Biochemist: The target is bis(5'-adenosyl)-triphosphatase from Neognathae.

Target sequence: MRARRRSALQLQLSDWFKHISHIPTQRTTSIMLRFGQNLIKPSVVFLKTELSFALVNRKPVVPGHVLVCPVRPVERFRDLCPEEVADLFRTAQRVGNAVEKHFCATSLTIAIQDGPEAGQTVKHVHVHVLPRRSGDFSRNDDVYKELQDHDKEDSPDKWRTEEEMAAEAAVLKKYFQEN

Starting minibinder: MEFEFFYESIKDGYRRKALLVKFKDEDELLKILQKIVNKYPEEVAYIEVEPLDDGYALIYVYFSIR

A model of the two together, with the target as the first chain:
């Protein structure tokens, strides 16, 4: 019959929180979003709406291959609500316009691998947005072979560094600040 | 690891719980946050972090309503 002991700091924080709850604050917070089971550093996210976000890839299939995801870590496309579906694809369109322009592309491949038979291995809906250029694959359908392996774990030495990812995200953010 | 939440509310359709953590650097903070997600893998939607002075951070964990 022992009550769990709180630290003195936790007790002070509880009292402090009660006293300041009526005072406007200018605290700075960071949102740590999930992709599958992993938290994502804010530095790799380049666009966020109320219901969706876009991030750069650790292992892009082509230059500018990015992901657009719902904030809620929903596994299957069918489990999104109508508002989430609408926001997800509106966001994917905005992202597609930006990466097509930035990466000097002429077309886009936009795809979801929904479910294990379609090649989904990360249990979180994600829309692949790939800027496409003439000659990027010898056969056009080879892009889908490369996407098949995108979610799979492989050697980390093949991945882009966090600094490279953050730099790309910083550049892409600019496309959404000057509308 | 046990997480001691000192505050709970409903915000934006989520249960929001708050805790205080001490950390040495950003890498340790990220590991602590990842442990929260790993402890509640079906429940956590996202986390808000407010760094404080002296190596503390105020963590808001947003749980999907079950």
């Amino acid at each position: 019959m022992r009550a769990r002991r709180r630290s003195a700091l936790q007790l002070q924080l509880s009292d402090w929180f009660k006293h300041i709850s009526h005072i406007p604050t200018q605290r700075t917070t960071s949102i740590m979003l999930r992709f599958g089971q992993n938290l994502i550093k804010p530095s790799v996210v380049f666009l966020k709406t109320e219901l969706s976000f876009a991030l750069v890839n650790r292992k892009p299939v082509v230059p500018g291959h990015v992901l657009v995801c719902p904030v809620r870590p929903v596994e299957r496309f069918r489990d999104l609500c109508p508002e989430e579906v609408a926001d997800l694809f509106r966001t994917a369109q905005r992202v597609g316009n930006a990466v097509e322009k930035h990466f000097c592309a002429t077309s886009l491949t936009i795809a979801i691998q929904d479910g294990p038979e379609a090649g989904q291995t990360v249990k979180h809906v994600h829309v692949h947005v790939l800027p496409r250029r003439s000659g990027d694959f010898s056969r056009n359908d080879d892009v889908y072979k490369e996407l098949q392996d995108h979610d799979k774990e492989d050697s980390p030495d093949k991945w882009r560094t966090e600094e490279e990812m953050a730099a790309e995200a910083a550049v892409l953010k600019k496309y959404f600040q000057e509308n | 690891m046990e997480f001691e939440f000192f505050y709970e509310s409903i915000k934006d359709g989520y249960r929001r719980k708050a805790l205080l953590v001490k950390f040495k650097d950003e890498d340790e903070l990220l590991k602590i946050l990842q442990k929260i997600v790993n402890k509640y893998p079906e429940e956590v939607a996202y986390i808000e972090v407010e760094p404080l002075d002296d190596g503390y951070a105020l963590i808001y964990v947003y749980f999907s309503i079950r």

Structural biologist: Every structure and outcome here is computed, with nothing measured in a lab.

Biochemist: Would the binder mutations L33A, V49I, D53S and D54E disrupt binding?

Structural biologist: No, predicted binding looks undisturbed, and the starting design remains the baseline. Ala33 gives up leucine's packing against target Met32, while Ile49 gains contact with that methionine, perhaps compensating, and keeps the backbone hydrogen bond to target Ser30. Positions 53 and 54 make no lasting contact either way.

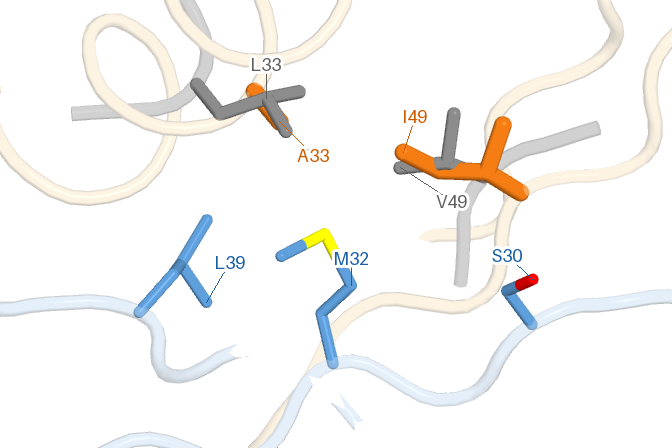
V49I and L33A near target Ser30, Met32 and Leu39, with old side chains gray, new ones orange and target residues blue. Throughout, dashed lines are the polar contacts of just the one model drawn; the text goes by what most predictions agree on, which may be fewer bonds.

Biochemist: Is the V37H variant a weaker or stronger partner?

Structural biologist: Far weaker, by prediction. Val37, on the binder's first helix, rests against target Arg34 and Leu39. A larger, more polar histidine may fit poorly there, though the variant has no reliable bound structure to inspect.

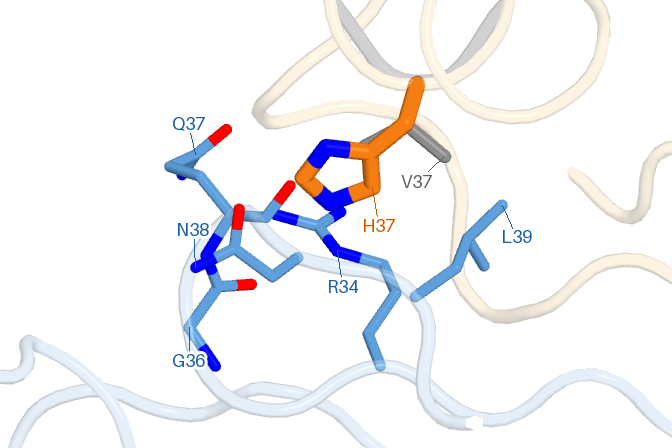
V37H overlaid on the baseline pose, near target Arg34, Gln37 and Leu39.

Biochemist: Summarise the binding consequence of L33W with V44Y.

Structural biologist: Greatly reduced binding is predicted. In the baseline, binder Leu33 meets target Met32, and the backbone of loop residue Val44 hydrogen-bonds to target Arg34. Either aromatic replacement could crowd the interface, but the variant's placement is too uncertain to tell.

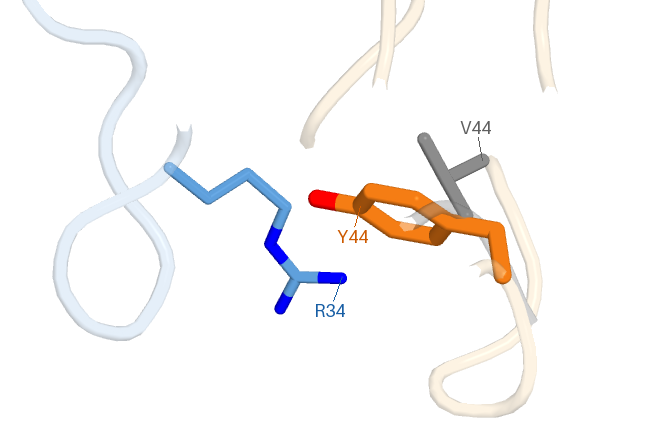
V44Y overlaid on the baseline pose, beside target Arg34.

Biochemist: Can you tell me whether P51Y damages the interface?

Structural biologist: It is predicted to benefit binding, and becomes the baseline. Pro51, on the binder's third strand, only grazes target Thr28. Tyr51 packs against it and forms a backbone hydrogen bond, while binder Leu52 gains contact with target Arg27. Proline lacks an amide hydrogen, so replacing it plausibly lets the strand pairing extend.

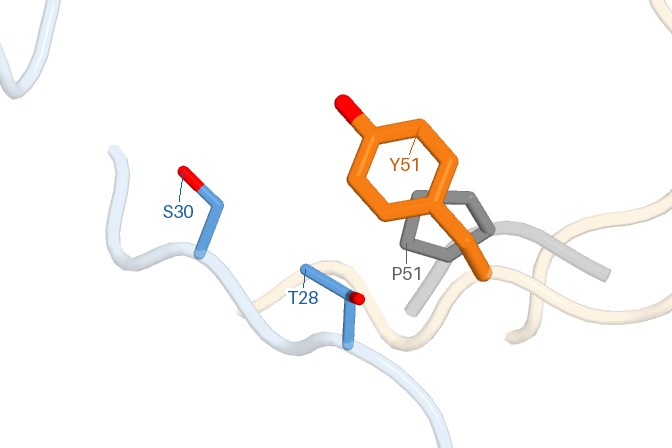
P51Y beside target Thr28 and Ser30.

Biochemist: Is E50L bad news for binding?

Structural biologist: Neither good nor bad in the prediction, so Glu50 stays. Leucine loses the salt bridge to target Arg27 but still lies against Arg27 and Thr29, suggesting that the charge is dispensable.

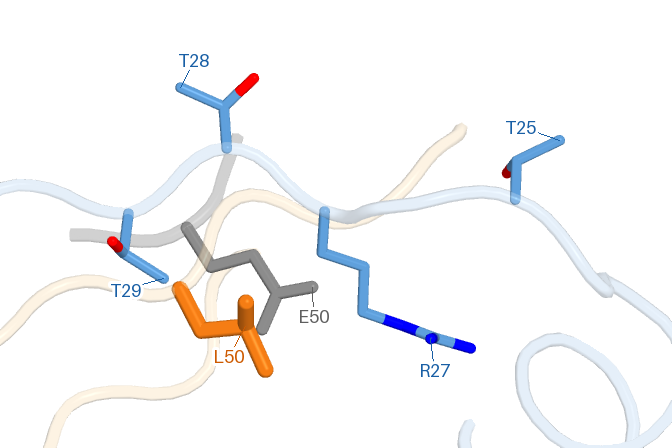
E50L near target Arg27 and Thr29.

Biochemist: Would I47Y, V49M, E50Y and L52W together disrupt binding?

Structural biologist: Yes, modelled binding is badly disrupted. These bulkier third-strand residues add contacts, including Trp52 with target Trp16 and Ile23. But the binder shifts: its Phe6 and Tyr7 leave target Phe17, and its Gln34 loses a hydrogen bond to target Leu39. The extra packing seems to cost more useful contacts elsewhere.

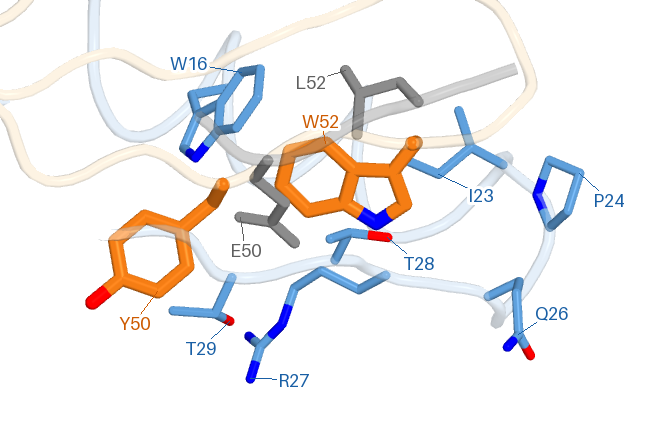
L52W and E50Y near target Trp16, Ile23, Arg27 and Thr29.

Biochemist: Does I47V with Y51R make a weaker or stronger partner?

Structural biologist: Weaker, the prediction suggests. Val47 keeps its backbone bond to target Met32. Arg51 hydrogen-bonds to target Ser30 but gives up tyrosine's backbone pairing and packing with target Thr28, which may be the main cost.

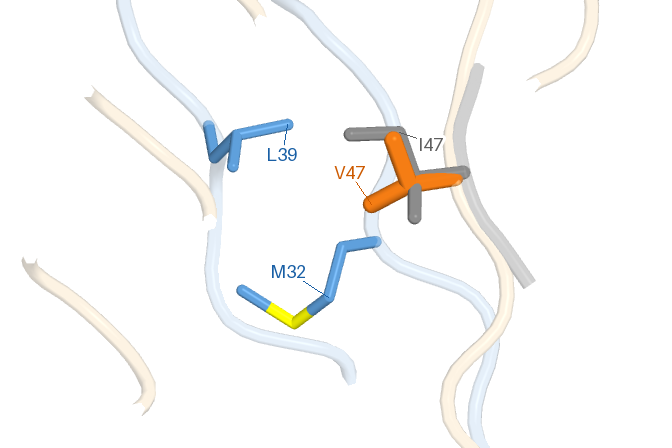
I47V beside target Met32 and Leu39.

Biochemist: Summarise the effect of F6I, P41Q, V44D and I47L.

Structural biologist: Predicted binding falls sharply. In the baseline, Phe6 on the binder's first strand lies against target Leu13 and Phe17, the Pro41 and Val44 backbones bond to target Arg34, and Ile47 pairs with target Met32. No dependable complex emerges for the variant, and no single mutation can be blamed.

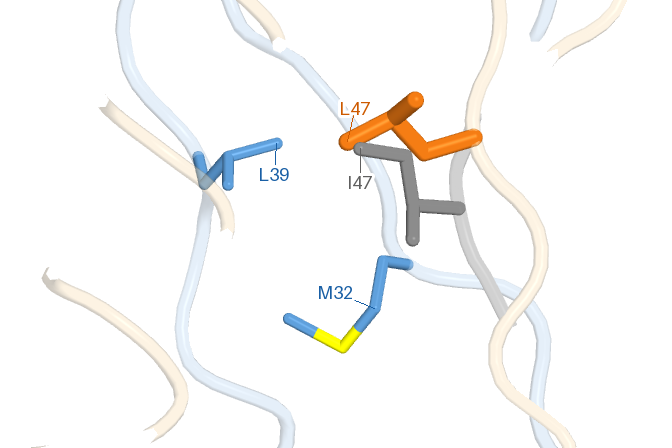
I47L beside target Met32 and Leu39.

Biochemist: Can you tell me whether F6L with Y46R damages the interface?

Structural biologist: Yes, binding is expected to suffer greatly. Binder Tyr46, on the third strand, covers target Ile31, Leu33 and Val71, a hydrophobic patch unlikely to welcome arginine. Losing the binder's Phe6 ring may also hurt, but the variant cannot be placed reliably.

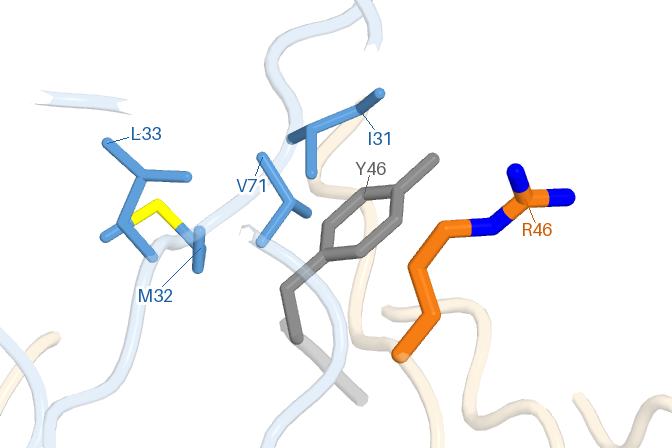
Y46R near target Ile31, Leu33 and Val71.

Biochemist: Is L30F with V49A bad news?

Structural biologist: No, it's good news for predicted binding, and both enter the baseline. Helix residue Leu30 only brushes the target, whereas Phe30 settles against target Leu39, Ile40 and Lys41. Ala49 retains the backbone bond to target Ser30. The ring's broader contact is a plausible cause, though neither mutation is tested alone.

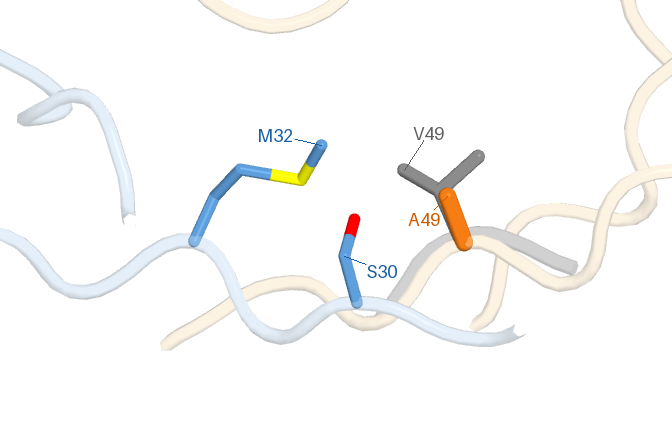
V49A beside target Ser30 and Met32.

Biochemist: Is E4K with I47V likely to strengthen binding?

Structural biologist: No, it is predicted to weaken it. Binder loop residue Glu4 packs against target Gln10, which lysine hardly reaches. Val47 keeps its backbone pairing but loses isoleucine's contact with target Leu39. Either loss might contribute.

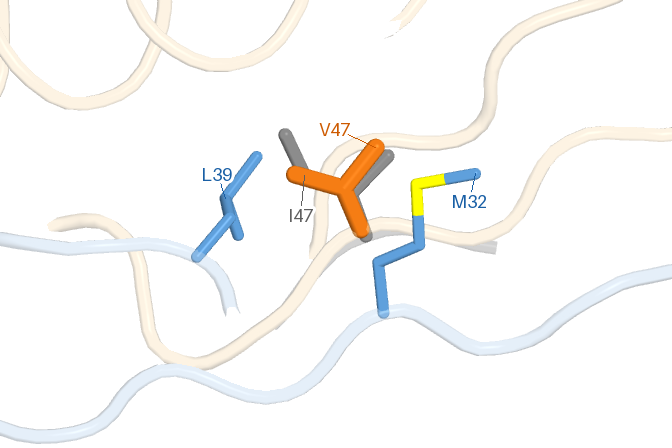
I47V near target Met32 and Leu39.

Biochemist: Would E4K, L33A, Y46F and I59L disrupt binding?

Structural biologist: No, they enhance computed binding, and all four join the baseline. Phe46 still covers target Leu33 and Val71, so the hydroxyl seems unnecessary. Ala33 keeps contact with target Met32, Leu59 skims it, and binder Phe30 now reaches it too, suggesting a repacking around that methionine. Binder Leu58 also gains target Trp16. Lys4 again hardly meets target Gln10, so that loss is apparently tolerable here.

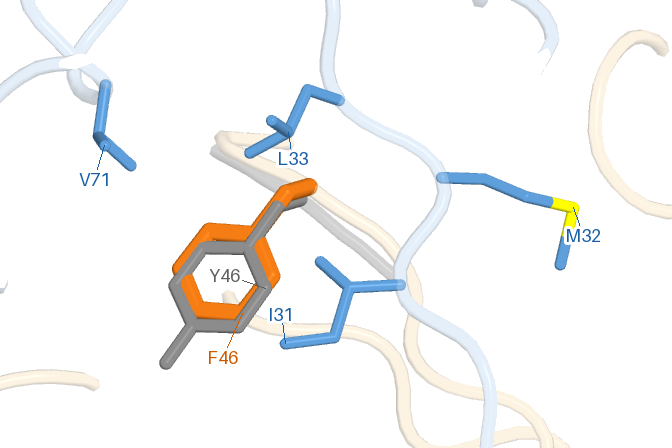
Y46F near target Ile31, Leu33 and Val71.

Biochemist: Is the E48V variant a weaker or stronger partner?

Structural biologist: Neither, as modelled, so Glu48 stays. Valine turns a glancing third-strand contact with target Ile31 into real packing. Other contacts come and go, including the loss of binder Leu58 against target Trp16, perhaps cancelling any gain.

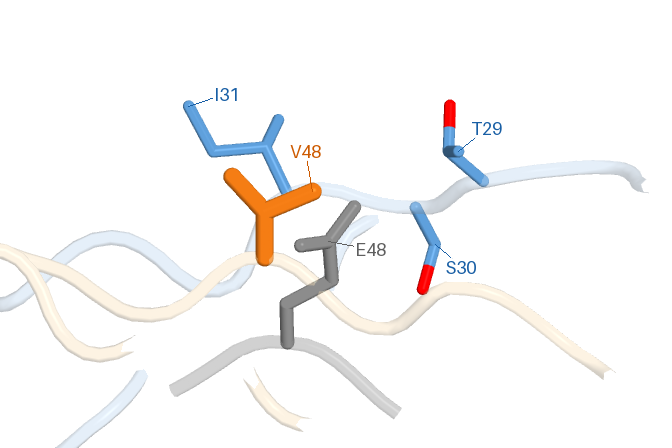
E48V beside target Thr29, Ser30 and Ile31.

Biochemist: Summarise the consequence of P41V, F46T, Y60V and R66E.

Structural biologist: Much reduced binding is predicted. Val41 loses the backbone bond to target Arg34, and Thr46 scarcely reaches the hydrophobic patch. On the fourth strand, Val60 loses tyrosine's contact with target Phe17, while terminal Glu66 lets go of target Arg72 despite their opposite charges. Shrinking two aromatics probably matters, but the effects cannot be separated.

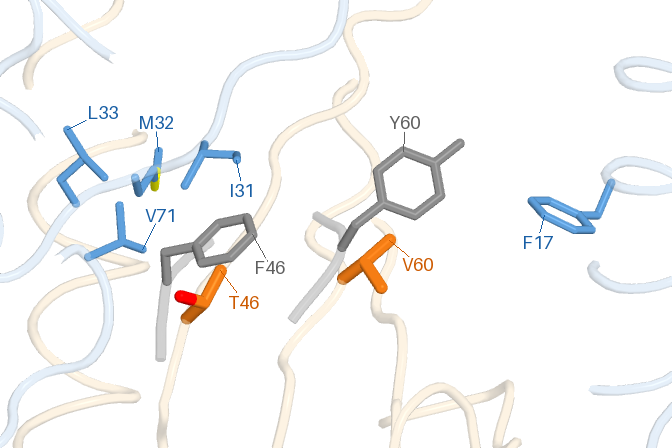
F46T and Y60V near target Phe17, Ile31, Leu33 and Val71.

Biochemist: Can you say whether F6I, Q34M, V37Y and F46R damage the interface?

Structural biologist: Yes, predicted binding suffers severely, with no trustworthy bound arrangement. Methionine cannot replace the hydrogen bonds from binder Gln34 to the backbone of target Gln37 and Leu39. The other mutations remove a ring, enlarge a compact residue and put charge on a hydrophobic patch, any of which could contribute.

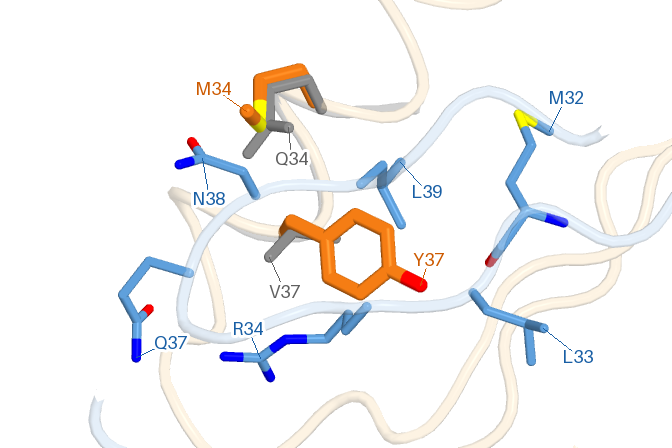
Q34M and V37Y overlaid on the baseline pose, near target Arg34, Gln37 and Leu39.

Biochemist: Is I47V with D53P bad news?

Structural biologist: Neither good nor bad by prediction, so the baseline stands. Val47 loses side-chain packing on target Met32 but keeps the backbone bond, which may suffice here. Position 53 has no persistent target contact as either residue.

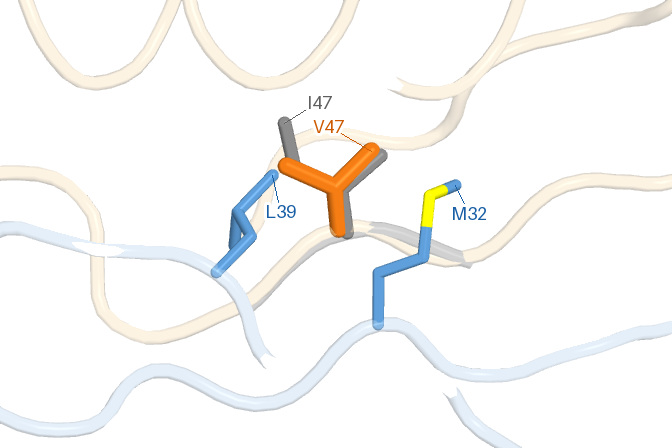
I47V alongside target Met32 and Leu39.

Biochemist: Which design is best across the trials?

Structural biologist: The one carrying E4K, L30F, L33A, Y46F, V49A, P51Y and I59L. Its predicted binding is far better than the starting design's, and its interface is confidently modelled.

Final sequence: MEFKFFYESIKDGYRRKALLVKFKDEDELFKIAQKIVNKYPEEVAFIEAEYLDDGYALLYVYFSIR

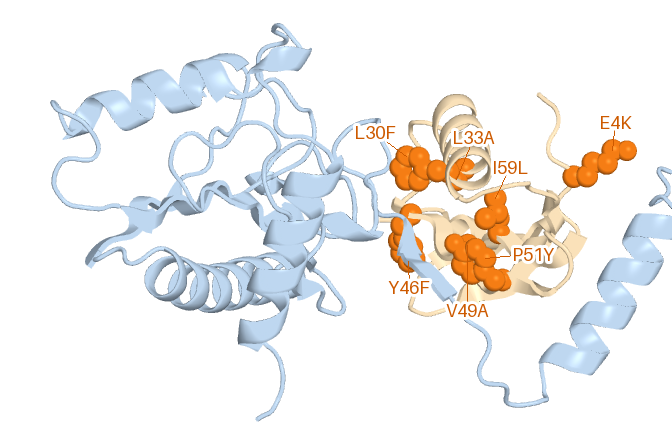
The final complex, with the target pale blue, the binder pale orange and side chains that differ from the start as orange spheres.

Biochemist: What does this target want from a binder?

Structural biologist: The predictions favor a strand whose positions 47, 49 and 51 pair with the backbone of target Met32, Ser30 and Thr28, with tyrosine rather than proline at 51. They also favor aromatics on hydrophobic surfaces: binder Phe6, Tyr7 and Tyr60 around target Phe17, Phe30 against target Met32 and Leu39, and Phe46 or Tyr46 over target Leu33 and Val71. The binder's hydrogen-bonding Gln34, compact Val37 and the Pro41 to Val44 loop that holds target Arg34 look worth keeping.

Binder positions 48 and 50 each tolerate a hydrophobic replacement, and 53 appears permissive. The predictions disfavor histidine at 37 and, on the evidence of combined mutations only, arginine at 46 or 51, losing the rings at 6, 46 or 60, and loading the pairing strand with several bulky side chains.